Client: The target is an aminoglycoside phosphotransferase from Burkholderiales, possibly just one domain of it.

Target sequence: MSITALPSPVAREIGTLVQALAARGLVPVHCEQSESFGNFEVGFVRGPLSFSVVRDRGQFHVDRVEREVLEPVGLWRSFSGVRSLELPLLAWVESHAAV

Starting minibinder: SPLSPSQIKFYRNVALAKLKWLIEEELGEPVEVEADEENPNETLVVRIGDKRVVLDFGGMLKALYGKKEKEAEEKLYKLLLKAAKEAVKKLKQQ

The predicted pose of the binder on its target:
């Protein structure tokens, strides 16, 4: 159901974010890596809430969530670093009721 | 149009996690939800000890064909809610 360990390249890139999400009850349930460009997708779930974090050629974005949901909260875009993604993502996650 | 392998894998992993959560909330005890090893795109299995319920995941995926992402996500969640209720009912009858 959940993934207890992520591949080392993924953990190196987003391990701090994964821990921050885990502190808020989000568990990784999906990981897909590409050999090209170090690309990956990690899916997260907490109750009814699900989304993914994607690394695409050195940029990061939230996926598997509709534009109408992400755009008002500043998440409908690419981020040049995981740290710049983290704050708005954690704020959005925290706006949802805990399960 | 059919789902890509990446979409199927994502929806399967999300379905497993959400079904576990929905069923445990209703049943009040832990369950295991896994894809069938031989037919992982067709069948999910819910288990508690010796009790098991088989769910038609292939039918859920087919219901998503041709839908835009928003519609597919909404449809999948409705199907998971229905499947969770049916699984709980069947588990209690065993």
């Amino acid at each position: 159901m959940s993934i207890t360990a992520l591949p080392s390249p993924v953990a190196r890139e987003i391990g701090t974010l994964v821990q921050a999400l885990a502190a808020r009850g989000l568990v990784p349930v999906h990981c897909e890596q590409s050999e090209s460009f170090g690309n990956f997708e990690v899916g997260f779930v907490r109750g009814p809430l699900s989304f993914s974090v994607v690394r695409d050629r050195g940029q990061f974005h939230v996926d598997r969530v509709e534009r109408e949901v992400l755009e008002p909260v500043g998440l409908w875009r690419s981020f040049s670093g995981v740290r710049s993604l983290e704050l708005p993502l954690l704020a959005w996650v925290e706006s949802h009721a805990a399960v | 149009s059919p789902l890509s392998p990446s979409q199927i894998k994502f929806y399967r992993n999300v379905a497993l996690a959400k079904l576990k959560w929905l069923i445990e909330e209703e049943l009040g005890e832990p369950v295991e939800v896994e894809a069938d090893e031989e037919n992982p795109n067709e069948t999910l299995v819910v288990r508690i000890g010796d009790k098991r319920v088989v769910l038609d995941f292939g039918g859920m995926l087919k219901a998503l064909y041709g839908k835009k992402e928003k519609e597919a996500e909404e449809k999948l969640y409705k199907l998971l809610l229905k499947a969770a209720k049916e699984a709980v009912k069947k588990l209690k009858q065993q």

Consultant: All structures here are computed, and every effect on binding is a judgment drawn from a predicted interface rather than a measurement.

Client: What does Val14→Ile do in the binder's first helix?

Consultant: It is predicted to diminish binding sharply. Val14 rests against Val45 on a target strand, and with isoleucine the binder has no reliable placement. The extra carbon may be too much for a snug hydrophobic fit.

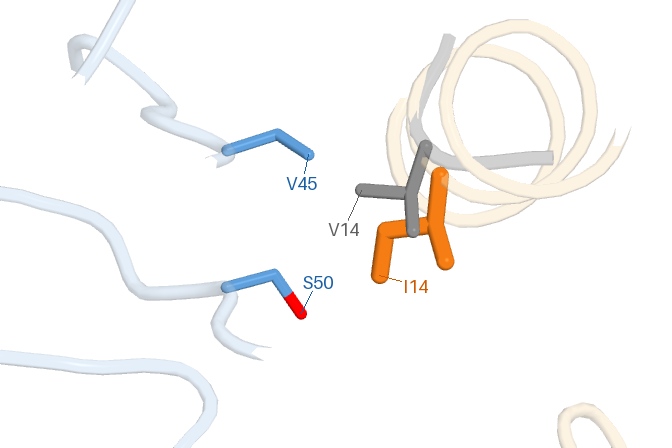
Val14→Ile beside target Val45 and Ser50, with the old side chain gray, the new one orange and target residues blue. Throughout, dashed lines are the polar contacts of just the one model drawn; some don't hold up in repeat predictions, and the text doesn't count them.

Client: And Lys18→Asn, one turn along?

Consultant: That variant ranks far lower. Lys18 lies against the target's Val45 and Pro48 and hydrogen-bonds to Ser50 and the Pro48 backbone. Asparagine, which yields no dependable complex, is probably too short to do both jobs.

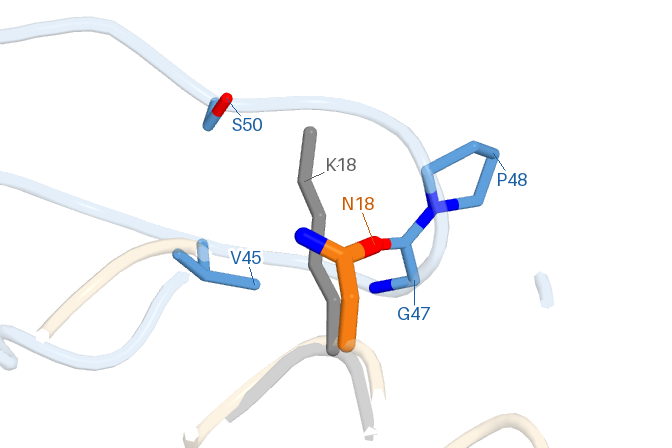
Lys18→Asn with target Val45, Gly47, Pro48 and Ser50.

Client: How about Glu74→Ile in the third helix?

Consultant: It comes out behind in the prediction. Neither side chain holds a steady target contact, but the binder's Lys18 loses its hydrogen bond to target Ser50, so the effect may be indirect.

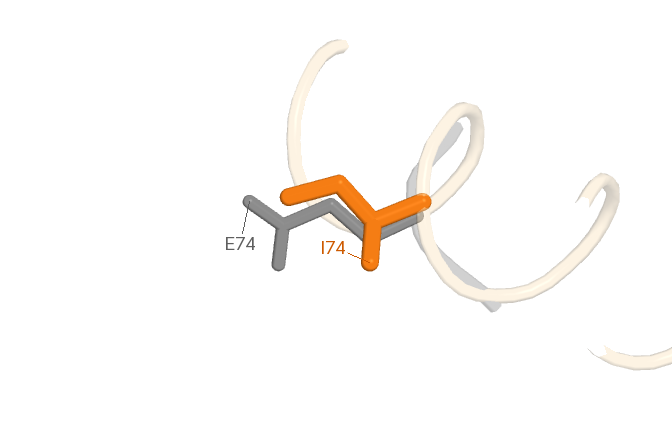
Glu74→Ile, with no target residue near enough to draw.

Client: What if Ser6→Lys is paired with Asn13→Thr?

Consultant: The calculation strongly disfavors the pair and cannot place the binder with confidence. Ser6 normally hydrogen-bonds to the target's Glu32 and Arg64, while Asn13 nestles against Val29 and His30, bonding to the backbone of the first and to the second. Either mutation could be responsible.

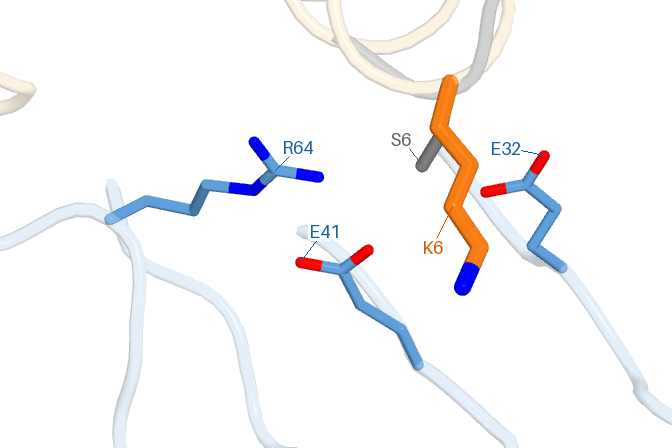
Ser6→Lys with target Glu32, Glu41 and Arg64.

Client: And Ser6→Lys with Lys70→Asn?

Consultant: This too is expected to be a much weaker binder, with no trustworthy model of the complex. Lys70 ordinarily touches target Glu66, bonds to it through its own backbone and forms a salt bridge with target Glu68. The shared Lys6 is suspect, as it would bring bulk and positive charge near target Arg64, but neither variant isolates it.

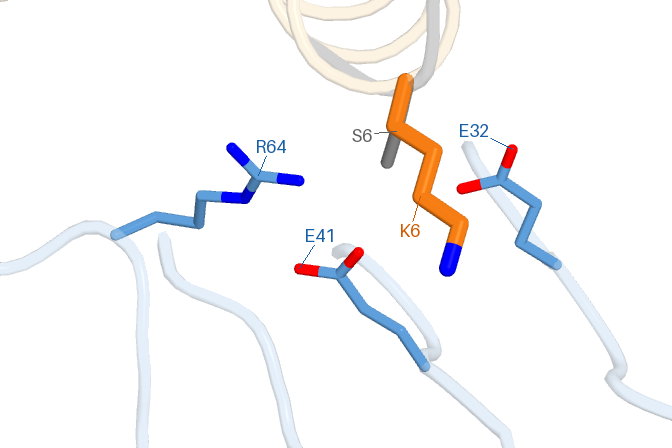
Ser6→Lys, from the pairing with Lys70→Asn, near target Glu32, Glu41 and Arg64.

Client: What happens with Lys20→Tyr in the first helix?

Consultant: It ranks far below the working design, still the starting sequence. Lys20 has no consistent target partner, yet tyrosine leaves the binding arrangement uncertain. The contacts don't explain this.

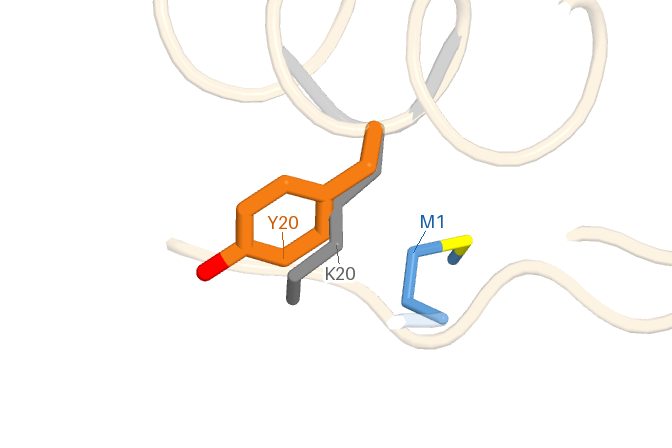
Lys20→Tyr with target Met1.

Client: How does Tyr77→Asp fare, in the third helix?

Consultant: A large drop in binding is predicted. Tyr77 leans on Pro48 in a target loop, and aspartate gives no convincing docked structure. Aromatic rings stack well against proline, and a small charged group is presumably a poor substitute.

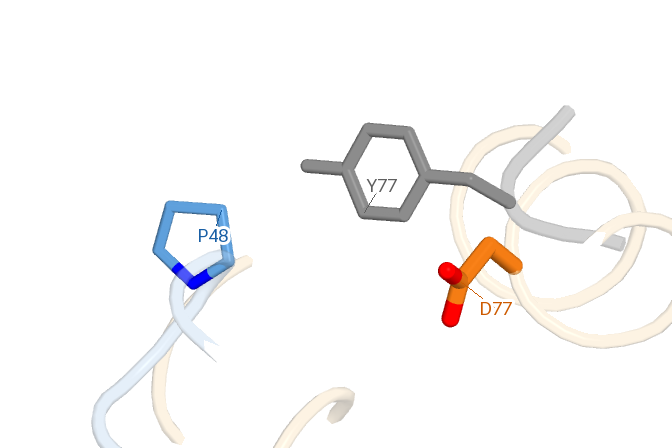
Tyr77→Asp with target Pro48.

Client: And Trp21→Tyr in the first helix?

Consultant: The calculation disfavors it. Trp21 covers the target's Gly47, Pro48 and Val99, whereas the tyrosine variant cannot be positioned reliably. The smaller, more polar ring may cover that patch less well.

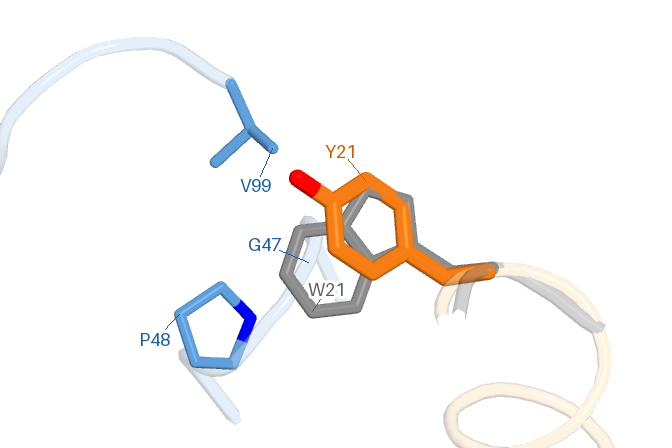
Trp21→Tyr with target Gly47, Pro48 and Val99.

Client: What about Lys9→Leu together with Lys70→Tyr?

Consultant: Predicted binding is about unchanged, and the working design stays. Leu9 touches target His30 as lysine does. Tyr70 keeps the contact and backbone hydrogen bond with target Glu66 but gives up the salt bridge to Glu68. That bridge seems dispensable, unless the two mutations offset each other.

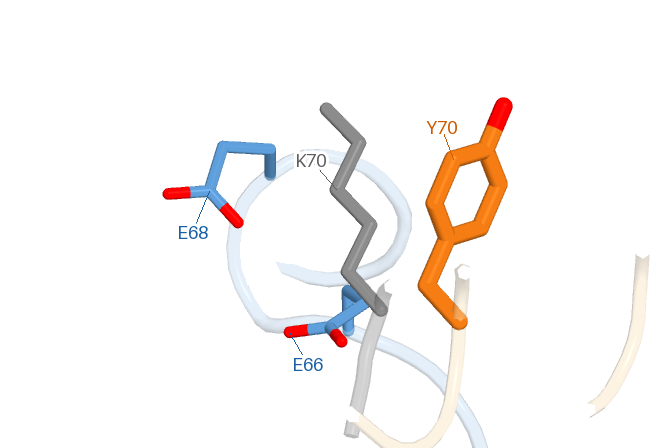
Lys70→Tyr with target Glu66 and Glu68.

Client: Back at position 18, what does Lys18→Leu do?

Consultant: It comes out far behind in the prediction, without a credible placement. Leucine could supply hydrophobic contact with target Val45, but its side chain cannot hydrogen-bond. Taken with asparagine, this suggests the site needs both length and a polar tip.

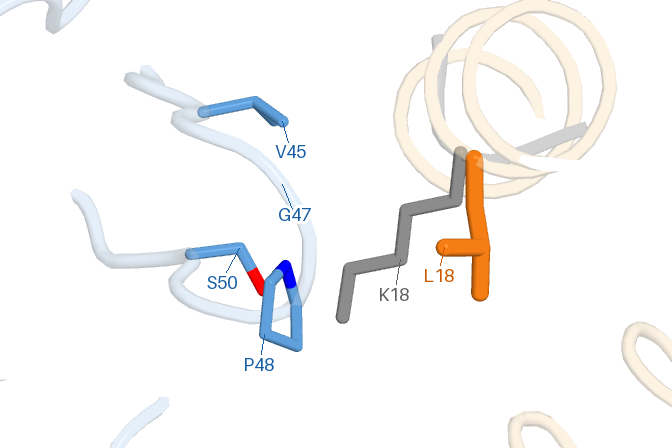
Lys18→Leu with target Val45, Gly47, Pro48 and Ser50.

Client: And Lys9→Arg with Leu16→Ile, both in the first helix?

Consultant: The pair is predicted to boost binding and becomes the working design. Position 9 trades its contact with target His30 for a salt bridge and close contact with Glu32, while position 16 has no stable partner before or after. The binder's Asn13 lets go of target Val29, and Ala17 of target Val45. Arginine pairing with a carboxylate is a plausible source of the gain, though Ile16 may contribute.

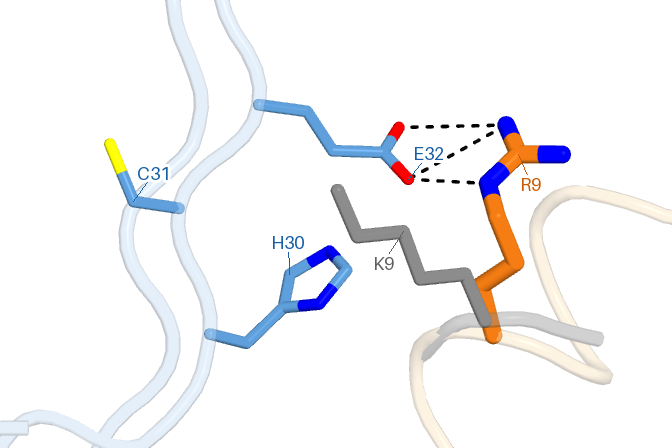
Lys9→Arg with target His30, Cys31 and Glu32.

Client: What does Glu73→Thr do in the third helix?

Consultant: It ranks higher and is carried forward. In the preceding design, Glu73 hydrogen-bonds to target Ser50, including its backbone; threonine only grazes Ser50 and Pro48. The binder's Phe10 gains contact with target Phe51, and its Glu69 meets Val65 while nearing the like-charged Glu66. Meanwhile, binder Val14 leaves Ser50 and Lys18 leaves Pro48. A smaller, neutral residue may let the helices settle better, but the contacts give no clear answer.

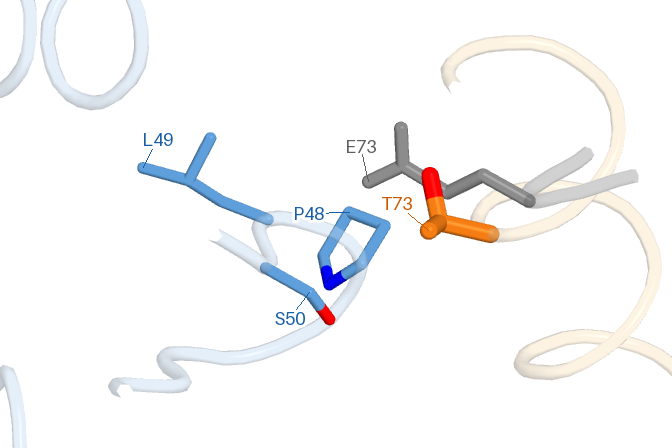
Glu73→Thr with target Pro48, Leu49 and Ser50.

Client: And Glu69→Pro, at the start of that helix?

Consultant: The calculation strongly favors it, so it joins the working design. Glu69 touches the target's Arg64 and Val65 and hydrogen-bonds with Val65 and Glu66, but sits close to the negative Asp63 and Glu66. Proline drops those bonds and fits against Arg64, Val65 and Glu66. The binder's Lys68 also reaches Glu66, while Phe10 loses target Phe51. Relief of repulsion probably helps, and proline may stiffen the helix's first turn.

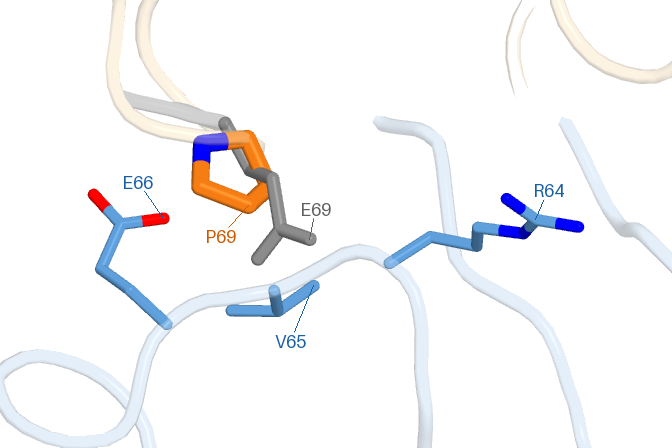
Glu69→Pro with target Arg64, Val65 and Glu66.

Client: How does Glu74→Lys compare?

Consultant: It is expected to be a weaker binder. Glu74 now just brushes target Pro48, and lysine finds no lasting partner. Since isoleucine also ranks lower, the acid may help through its charge or by supporting the binder's own structure.

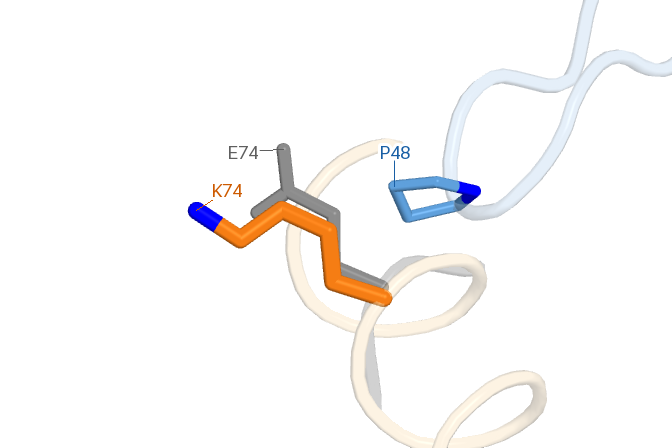
Glu74→Lys with target Pro48.

Client: What about Phe10→Met in the first helix?

Consultant: It ranks much lower. Phe10 sits against the target's His30 and Arg64, and methionine produces no well-defined complex. Hydrophobicity alone seems insufficient where a flat ring can meet the flat faces of histidine and arginine.

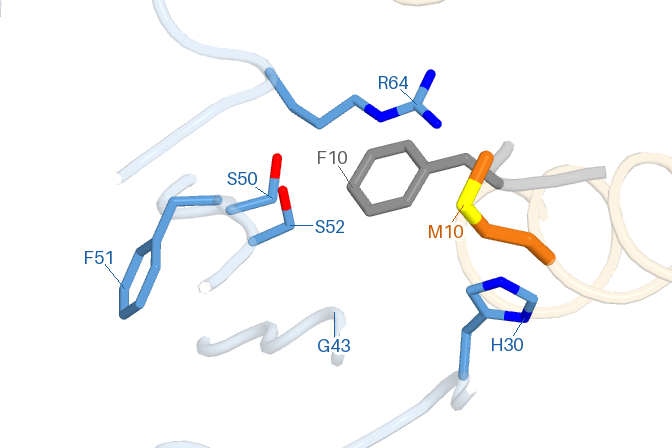
Phe10→Met among target His30, Gly43, Ser50, Phe51, Ser52 and Arg64.

Client: And Phe10→Glu?

Consultant: Binding is predicted to diminish greatly, and the placement is again unreliable. Glutamate might in principle pair with target Arg64, but it removes the ring and probably puts a charge where water has limited access.

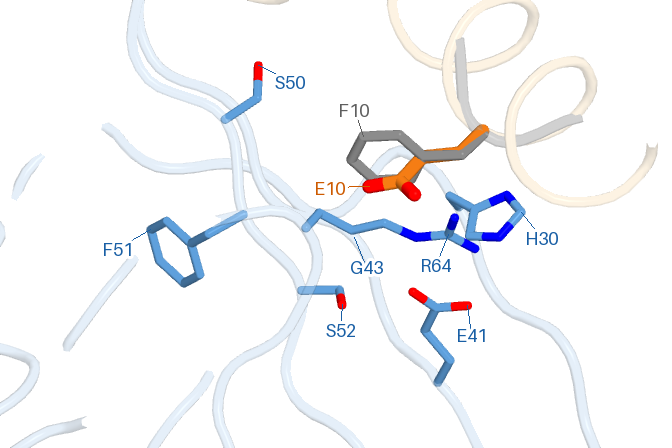
Phe10→Glu among target His30, Glu41, Gly43, Ser50, Phe51, Ser52 and Arg64.

Client: What does Glu71→Gln do in the third helix?

Consultant: It comes out level in the prediction and is not kept. Both residues merely skim target Glu66, so removing this charge apparently matters little.

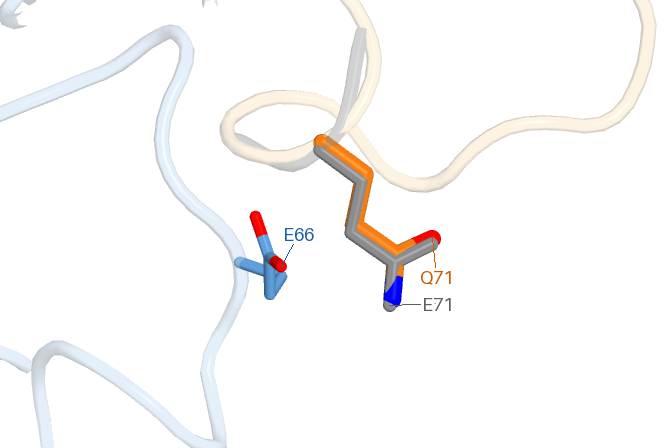
Glu71→Gln with target Glu66.

Client: And Gln7→Arg in the first helix?

Consultant: The variant ranks about the same, leaving the working design as it is. Either side chain makes only glancing contact with target Arg64, perhaps too little for the added positive charge to count.

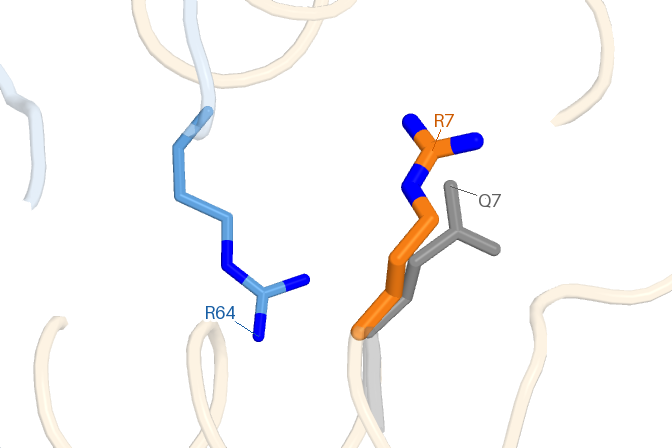
Gln7→Arg with target Arg64.

Client: How does Phe10→His fare?

Consultant: It is heavily disfavored by the calculation, with no secure position on the target. Histidine keeps a ring to offer the target's His30 and Arg64, but a smaller, more polar one. Together with methionine and glutamate, it suggests a need for a large, nonpolar aromatic face.

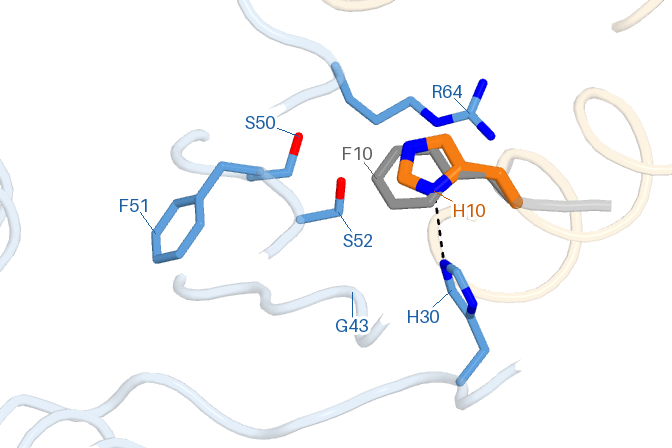
Phe10→His among target His30, Gly43, Ser50, Phe51, Ser52 and Arg64.

Client: Which design is best overall?

Consultant: The one carrying Lys9→Arg, Leu16→Ile, Glu69→Pro and Glu73→Thr. It is expected to be a much stronger binder than the start, and its interface is modelled with confidence.

Final sequence: SPLSPSQIRFYRNVAIAKLKWLIEEELGEPVEVEADEENPNETLVVRIGDKRVVLDFGGMLKALYGKKPKEATEKLYKLLLKAAKEAVKKLKQQ

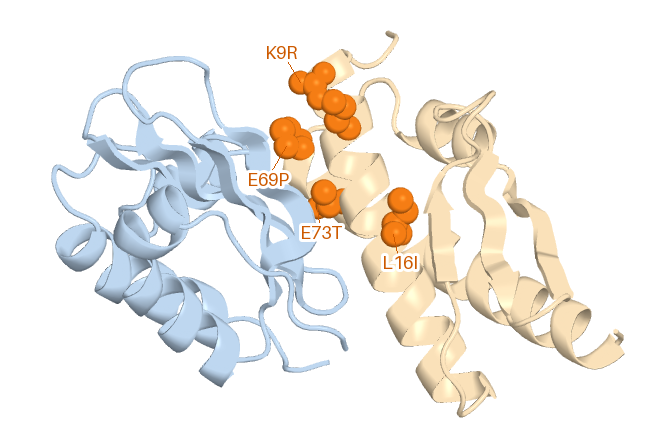
The final complex, with the target pale blue, the binder pale orange and side chains that differ from the start as orange spheres.

Client: So what does this target want from a binder?

Consultant: The predictions favor a first helix lying across the target's strands, with Phe10's nonpolar ring against His30 and Arg64, a compact Val14 against Val45, and a long, polar-tipped Lys18 that passes Val45 to bond with the Gly47 backbone. Arg9 pairs with target Glu32, while the small polar Ser6 and Asn13 hydrogen-bond to Arg64 and His30 respectively, though none of these three is changed alone.

On the third helix, they favor a neutral, rigid Pro69 against the target loop from Arg64 to Glu66, a small Thr73 at Ser50, and an aromatic Tyr77 over Gly47 and Pro48. Lys70 bonds to Glu66 through its backbone and also meets the target's Val65, Val69, Trp92 and His96.

The calculations argue against glutamate at binder positions 69 and 73, extra bulk at 14, shorter side chains at 18, and giving up the rings of Phe10 or Tyr77. They also favor retaining Lys20, Trp21 and Glu74, although none has a firm target contact in the final model.